# Fitting a helical minibinder to a bacterial single-stranded DNA-binding protein

How does a helix grip a surface where greasy and charged side chains lie side by side? This site on bacterial single-stranded DNA-binding protein mixes both across its strands and loops. Covering a nonpolar patch usually pays, but covering a charge strips away water, a cost that a suitable partner must repay.

The target sequence: MSSLNKAQVIGRLGKDPELNKTDSGSSVVNFSVATAERYRTEEGKKGEVTDWHQIKVWGGLAENCNQYLSKGSLVYVEGKMKTNKWEDDKGTTRYSTHVKAETVEFLSPKETAATEQE

The starting binder, 76 residues long: SSPEERAAQRIFEHKRRIVRELQREHGGELLRAIRNRSSPEEIAEHAADYEAINRVARRIARTEAEVYRLLREARQ

Co-folded model of the target and the binder:
Amino acid sequence: MSSLNKAQVIGRLGKDPELNKTDSGSSVVNFSVATAERYRTEEGKKGEVTDWHQIKVWGGLAENCNQYLSKGSLVYVEGKMKTNKWEDDKGTTRYSTHVKAETVEFLSPKETAATEQE
Amino acid sequence: SSPEERAAQRIFEHKRRIVRELQREHGGELLRAIRNRSSPEEIAEHAADYEAINRVARRIARTEAEVYRLLREARQ
């Protein structure tokens, strides 16, 4: 039996990443990545839709993401789709989906590596 | 090839086109930095970005190969 769960996203960050620590001391970072897709209407007019992909990164990779990424950075993210399911206060089932990153490639120059020290 | 394989080929062709555009952009930035005699640090940053997109291209190729293996498996 075989299956495939792989997400591959190239796009730009909408905000700076936010590094957090869990109760156990593990590093985690969350950020969103925008992708744009062009289309045409029935009348031939051009349009564009932007999708925001929620990315979660753990451990040393999370620390690297926090250090090297900022708003507007171009990134490649590869990982697995993960969906959380819960019930809210009214008993309604809720879902949220993110990419658990296994690889992040930084595709733009680090804007100011020297200035990060100041 | 099967209709499923042809559909996969079209999808991955589109992905390769996107990546080739980024490869050209990053390669151009690297060449300009070299021609303009930018600092060694700036040239290294452009080179790292170029290598990063080249690694992305290889990852996409690996995914395409895996998709074809899965499609063959499903036919057996």
């Amino acid at each position: 039996m075989s299956s495939l769960n792989k997400a591959q996203v190239i796009g730009r960050l909408g905000k700076d990443p936010e590094l957090n620590k869990t109760d156990s001391g593990s590093s985690v970072v969350n950020f969103s990545v925008a992708t744009a897709e062009r289309y045409r209407t029935e009348e031939g007019k051009k349009g564009e839709v932007t999708d925001w992909h929620q990315i979660k990164v753990w451990g040393g990779l999370a620390e690297n993401c926090n250090q090297y990424l900022s708003k507007g950075s171009l990134v490649y993210v590869e990982g697995k789709m993960k969906t959380n399911k819960w019930e809210d206060d009214k008993g309604t089932t809720r879902y949220s989906t993110h990419v658990k990153a296994e690889t992040v490639e930084f595709l733009s120059p680090k804007e100011t590596a020297a200035t990060e020290q100041e | 090839s099967s209709p499923e394989e042809r559909a996969a080929q079209r999808i991955f062709e589109h992905k390769r086109r996107i990546v080739r555009e980024l490869q050209r952009e990053h390669g151009g930035e690297l060449l300009r930095a070299i021609r303009n005699r930018s600092s060694p640090e700036e040239i290294a940053e452009h080179a790292a970005d170029y290598e990063a997109i080249n690694r992305v291209a290889r990852r996409i190729a690996r995914t395409e190969a895996e998709v074809y293996r899965l499609l063959r498996e499903a036919r057996q």

Every structure and binding effect here comes from computation, with nothing measured. At the start, the binder's second helix makes most of the contacts, while Leu22 and His26 reach in from the first. Each trial edits the running best, initially this starting design.

## The strand surface and the Leu107 loop of the target

Q: What do R59F and E66D do together?

A: Predicted affinity decreases, and both edits are dropped. Binder Arg59 originally lies against target Tyr76 and Thr103 and forms a salt bridge with Glu78, while binder Glu66 grazes target Leu4 and Lys6. Phenylalanine cannot replace that bridge, a plausible cause, but the variant cannot be placed reliably and neither edit is isolated.

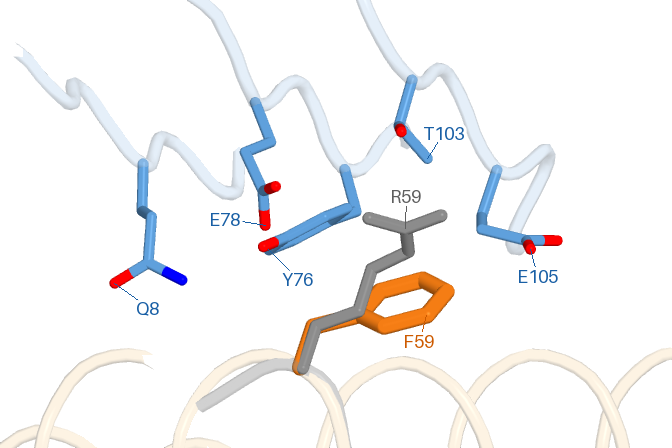
R59F, with the old side chain in gray, the new one in orange and target residues, including Tyr76 and Glu78, in blue. Each close-up shows one of several predicted models, with close polar atoms joined by dashes; the text counts only contacts that most of the models share.

Q: How does the pair E21R and E45A fare?

A: Predicted affinity is about the same, so neither stays. Binder position 21 makes no lasting contact in either form. Ala45 gives up the glutamate's faint touch on target Pro109 and Lys110, and binder Asp49 slips off target Ser108, apparently at little cost.

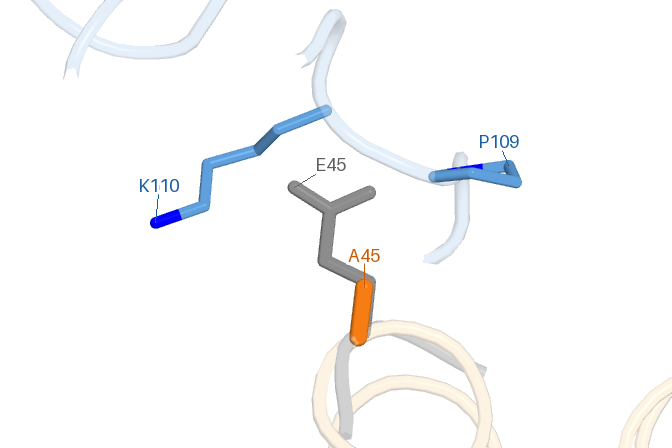
E45A beside target Pro109 and Lys110.

Q: What comes of D49Q with L70W?

A: There is no real change in predicted affinity, and the starting design stands. Binder position 49 shifts from target Leu107 and Ser108 to Ser108 and Pro109, which binder Glu45 now also meets. Despite its bulk, Trp70 only skims target Met1 through Leu4, whereas leucine rested against Leu4.

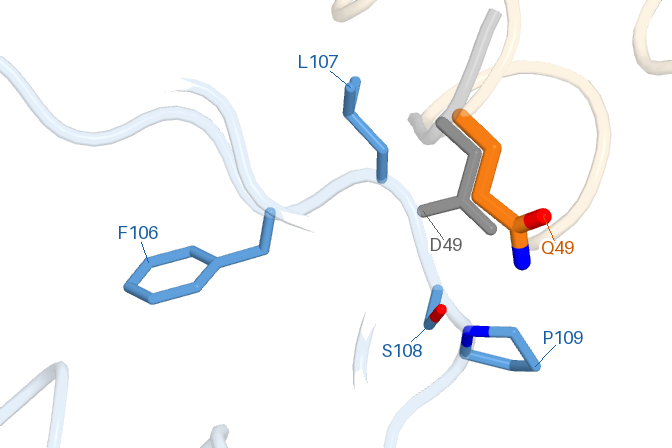
D49Q with target Leu107, Ser108 and Pro109.

Q: And D49R on its own?

A: Predicted affinity increases, making this the running best. Where the aspartate met target Leu107 and Ser108, binder Arg49 lies along Ser108 and Pro109 and hydrogen-bonds to the Ser108 backbone. A longer side chain, offering both carbon surface and hydrogen-bond donors, seems to suit this loop.

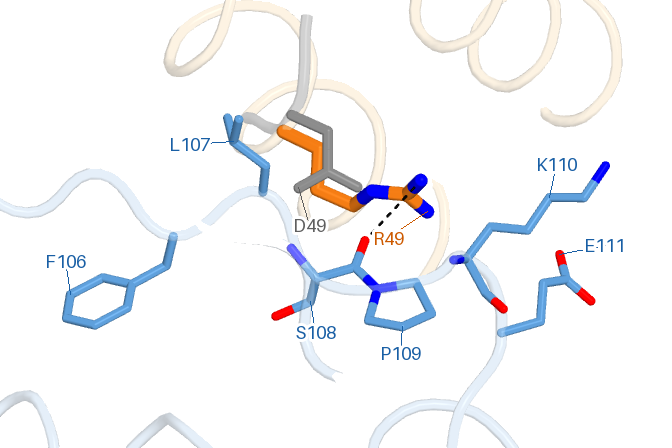
D49R with the target stretch from Phe106 to Glu111.

## The edges of the interface

Q: What is the effect of E42L plus V67Y?

A: Predicted affinity holds level, and the pair is set aside. Binder Leu42 removes a negative charge near target Glu111 but finds no steady contact. At binder position 67, tyrosine brushes target Leu4 as lightly as valine does.

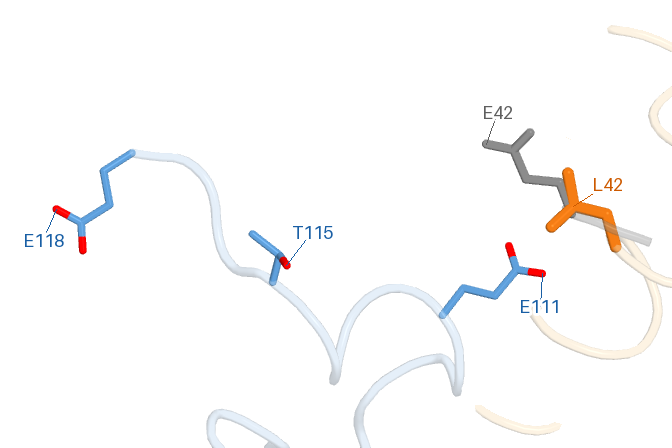
E42L with target Glu111, Thr115 and Glu118.

Q: Where do H26L and Y68R take the design?

A: They increase predicted affinity, and both are carried forward. Binder His26, which initially hydrogen-bonds to the backbone of target Leu107, only grazes that residue by this stage, and Leu26 does likewise. Binder position 68 has no stable partner before or after. The contacts do not explain the gain, and neither edit can claim it alone.

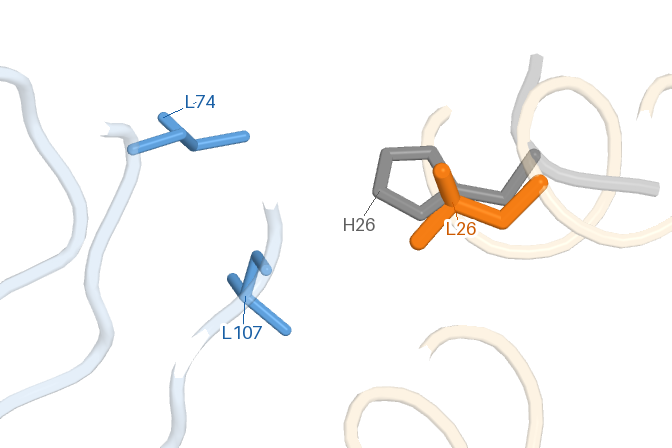
H26L with target Leu74 and Leu107.

## Across the target's strands and flanking loops

Q: What happens with R59K?

A: Predicted affinity decreases, so arginine stays. Binder Arg59 pairs with target Glu78 and hydrogen-bonds to Thr103. Lysine rests against target Tyr76, Thr103 and Glu105 but makes neither bond, and binder Ala52 loses touch with Glu105. Since the charge is unchanged, arginine's reach and broad, forked tip probably matter.

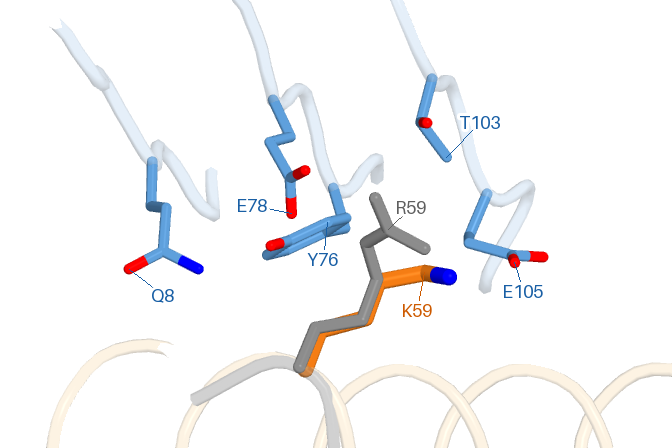
R59K among target Tyr76, Glu78, Thr103 and Glu105.

Q: How does the binder respond to I53S?

A: Its predicted affinity decreases, and the edit is discarded. Binder Ile53 sits against target Leu107, which the small, polar serine scarcely reaches. Binder Leu22 moves from target Ile10 to Leu107, and binder Arg59 loses its packing against target Glu78. Removing this nonpolar contact appears to unsettle others.

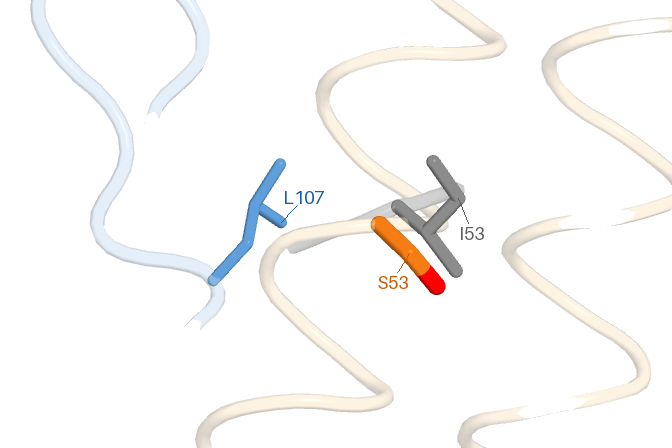
I53S beside target Leu107.

Q: What does V67T do?

A: It decreases predicted affinity, so valine remains. Threonine is similar in size but more polar, and it loses valine's glancing contact with target Leu4. Binder Thr63 also loses its hydrogen bond to target Lys6, which may be the greater cost.

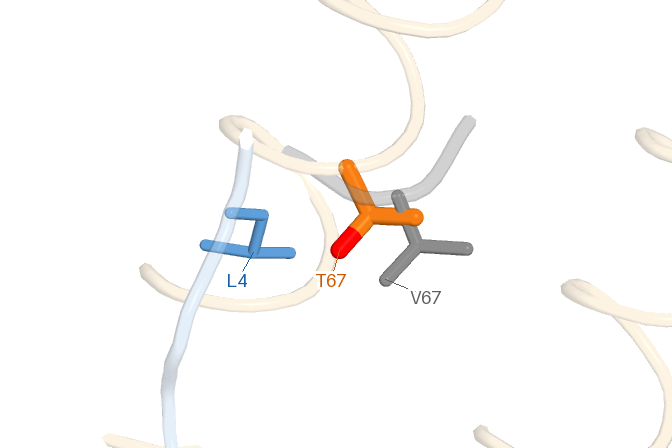
V67T with target Leu4.

Q: What about L22Y?

A: Predicted affinity hardly moves, and leucine is retained. Binder Tyr22 keeps the contact with target Ile10 and extends to Leu74. The position accepts a ring, though the extra contact brings no evident benefit.

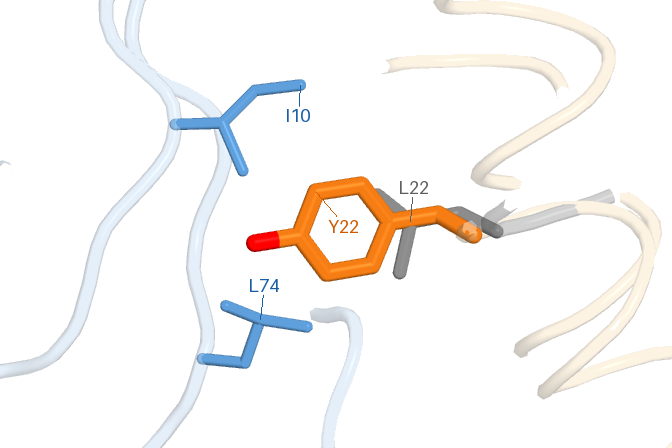
L22Y beside target Ile10 and Leu74.

Q: What follows from R55E?

A: Predicted affinity decreases sharply, and the edit is rejected. Binder Arg55 forms a salt bridge with target Glu105. Glutamate still lies against that residue, but now sets one negative charge beside another. Turning attraction into repulsion is the likely reason for so large a loss.

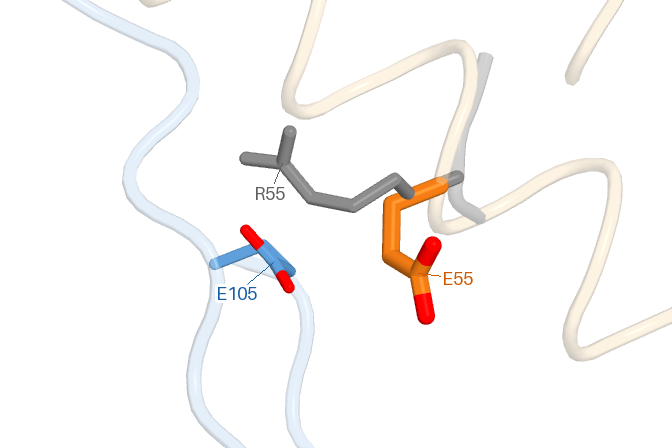
R55E beside target Glu105.

Q: How do L22A and V56L work out together?

A: The result is a large decrease in predicted affinity, and neither is kept. In the running best, binder Leu22 covers target Ile10, and binder Val56 nestles against target Tyr76 and Glu105. The variant has no dependable bound arrangement. Alanine might leave a gap, or leucine might crowd the strands, but this trial cannot tell which.

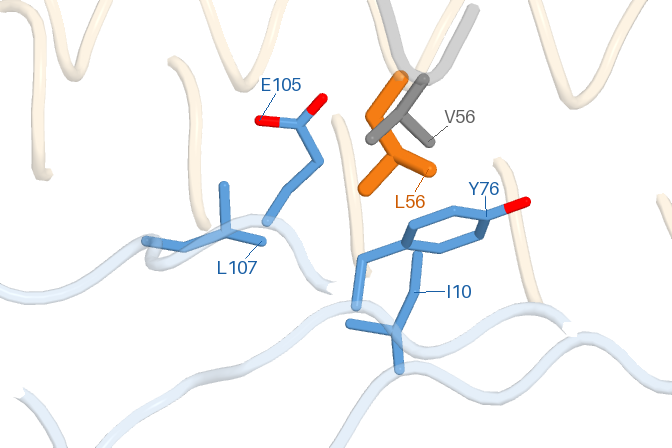
V56L with target Ile10, Tyr76, Glu105 and Leu107.

Q: And V56N combined with T63V?

A: Predicted affinity decreases steeply, leaving the running best as it is. The binder sits differently on the target. Its Asn56 holds none of valine's contacts, and its Val63 lands on target Tyr76 and Glu105, whereas threonine hydrogen-bonded to target Lys6 and Gln8. Each edit switches the polarity of an interface residue, so either or both could be responsible.

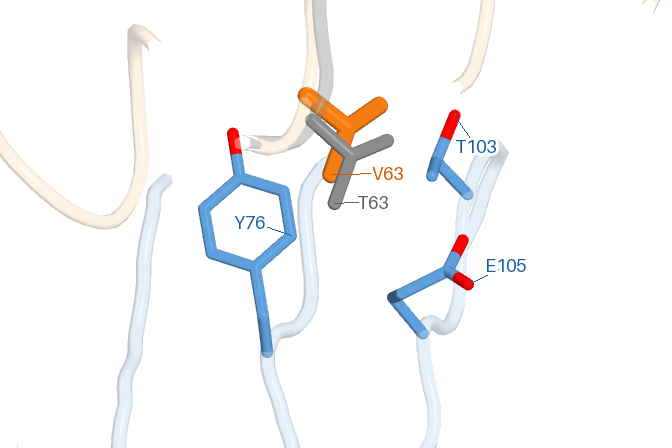
T63V with target Tyr76, Thr103 and Glu105, the old binder overlaid on the new pose.

Q: What does E66D do alone?

A: Predicted affinity is essentially unchanged, and glutamate stays. By now binder Glu66 forms a salt bridge with target Lys6, which the shorter aspartate only brushes. That bridge seems to be worth little, which also casts suspicion on R59F in the earlier pairing, although the background differs.

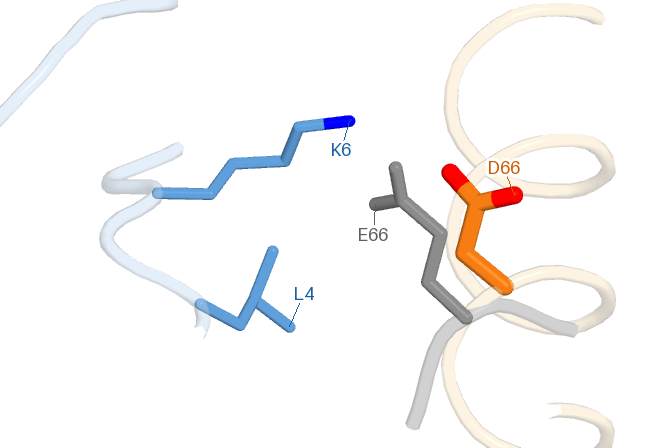
E66D with target Leu4 and Lys6.

## Around target Phe106 to Lys110

Q: What is the outcome of R49I?

A: Predicted affinity increases, and Ile49 joins the running best. At this stage binder Arg49 lies against target Leu107, Ser108 and Pro109 without its earlier hydrogen bond. Isoleucine covers the same residues, while binder Glu45 gains contact with target Pro109 and a hydrogen bond to the Lys110 backbone. A compact nonpolar side chain may match the leucine and proline better and let the loop settle closer.

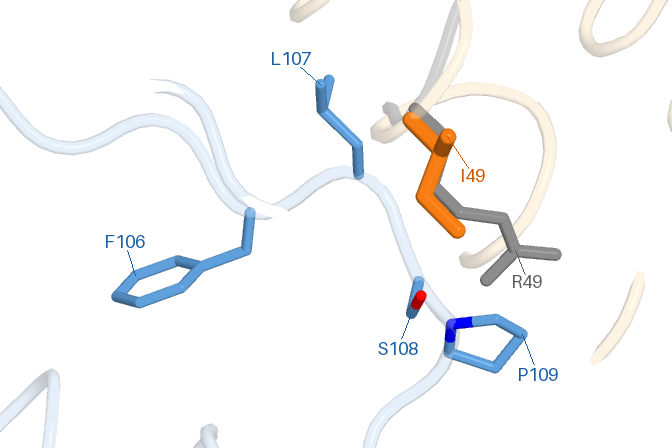
R49I with target Leu107, Ser108 and Pro109.

Q: How does Y50F fare?

A: It leaves predicted affinity about where it was and is not adopted. Neither ring at binder position 50 engages the target consistently, so removing the hydroxyl breaks no lasting interface contact.

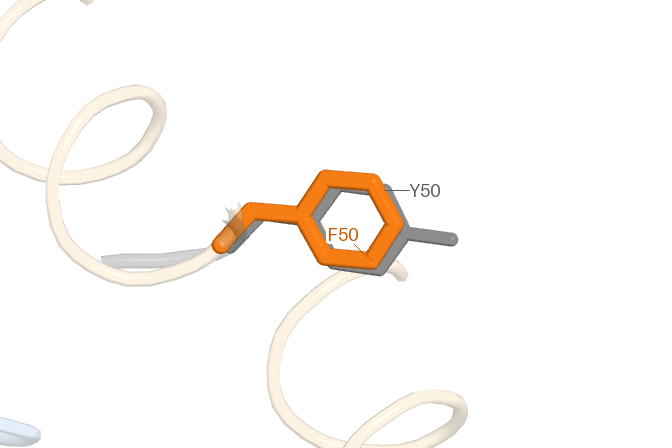
Y50F, with no target residue near enough to draw.

Q: What comes of E45Q?

A: Predicted affinity stays much the same, so Glu45 remains. Binder Gln45 still leans on target Pro109 but lacks the hydrogen bond to the Lys110 backbone. That bond alone is therefore unlikely to explain the gain from Ile49.

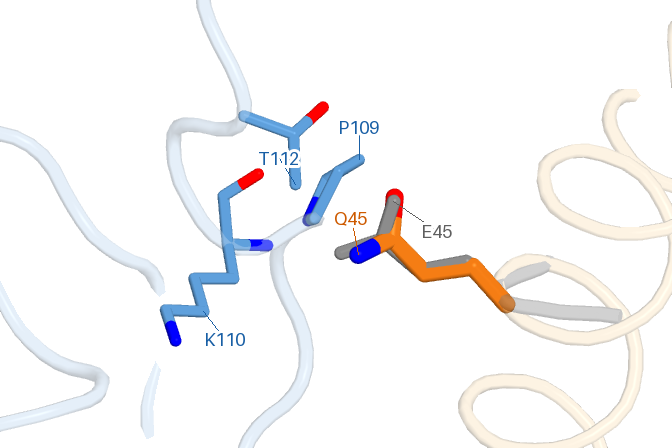
E45Q with target Pro109, Lys110 and Thr112.

Q: What happens with A52K?

A: Predicted affinity decreases, and alanine is kept. Binder Lys52 preserves the contact with target Glu105 and adds a hydrogen bond to the Phe106 backbone, so the contacts do not account for the loss. Confining a long, charged side chain may cost more than the bond returns.

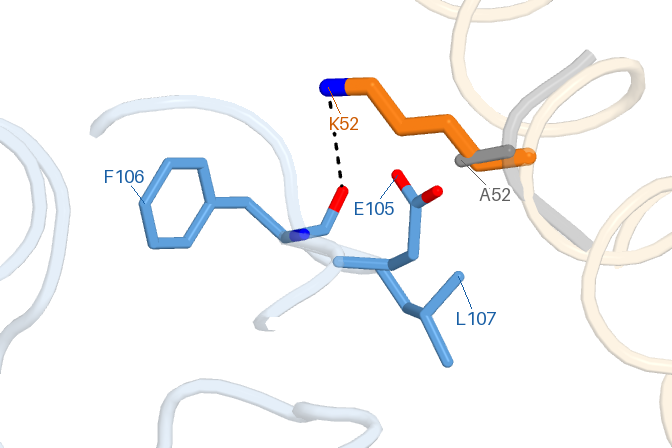
A52K with target Glu105, Phe106 and Leu107.

Q: What do I49R and R75E do together?

A: They decrease predicted affinity, and both are dropped. Binder Arg49 still touches target Leu107, Ser108 and Pro109, but binder Glu45 loses its hold on target Pro109 and Lys110. Binder position 75 has no regular partner either way. The earlier R49I trial points to position 49 as the cause, though R75E may contribute.

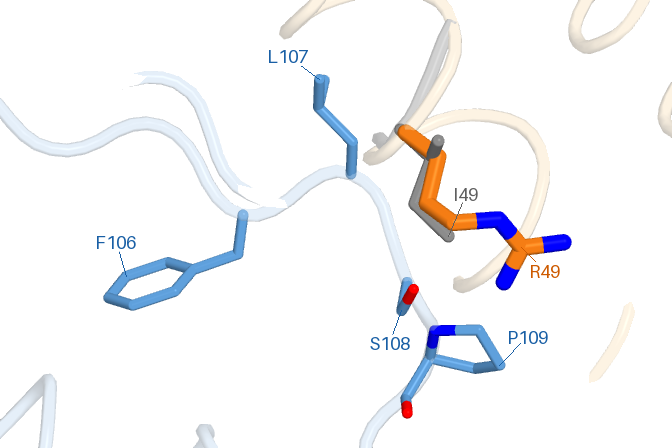
I49R with target Leu107, Ser108 and Pro109.

## The whole interface

The overall best design comes from the R49I trial: SSPEERAAQRIFEHKRRIVRELQRELGGELLRAIRNRSSPEEIAEHAAIYEAINRVARRIARTEAEVRRLLREARQ

It differs from the start by H26L, D49I and Y68R. Its predicted affinity is far higher, and its interface is modelled with confidence.

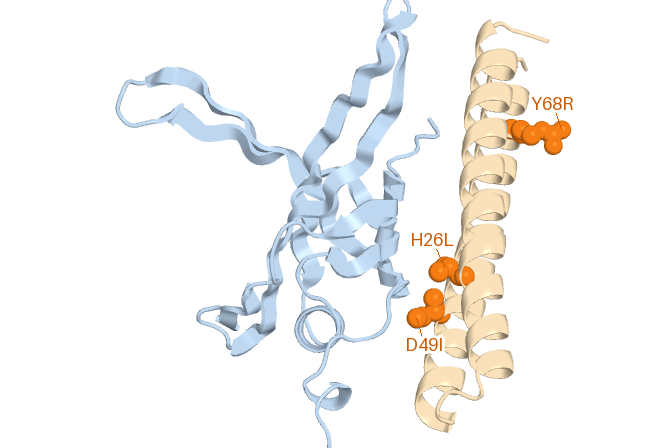
The final complex, with the target pale blue, the binder pale orange and the side chains changed from the start as orange spheres.

The predictions favor arginines at binder positions 55 and 59, facing target Glu105 and Glu78. They also favor nonpolar side chains along the target's Leu107 to Pro109 stretch: isoleucine at binder position 53, and at 49, where it outranks arginine, which in turn outranks aspartate. Leu26 and Arg68 are supported only as a pair.

The modelled interface also rests on binder Leu22 (or tyrosine) against target Ile10, binder Val56 against target Tyr76 and Glu105, and binder Thr63 hydrogen-bonding to target Lys6 and Gln8. The case for these positions comes mostly from paired edits, so their separate shares are uncertain.

On the binder, the predictions argue against an acid at 55, lysine at 52 or 59, and small polar replacements for Ile53 or Val67. They favor matching charge, size and polarity to each patch of the target, since an added contact alone does not ensure higher predicted affinity.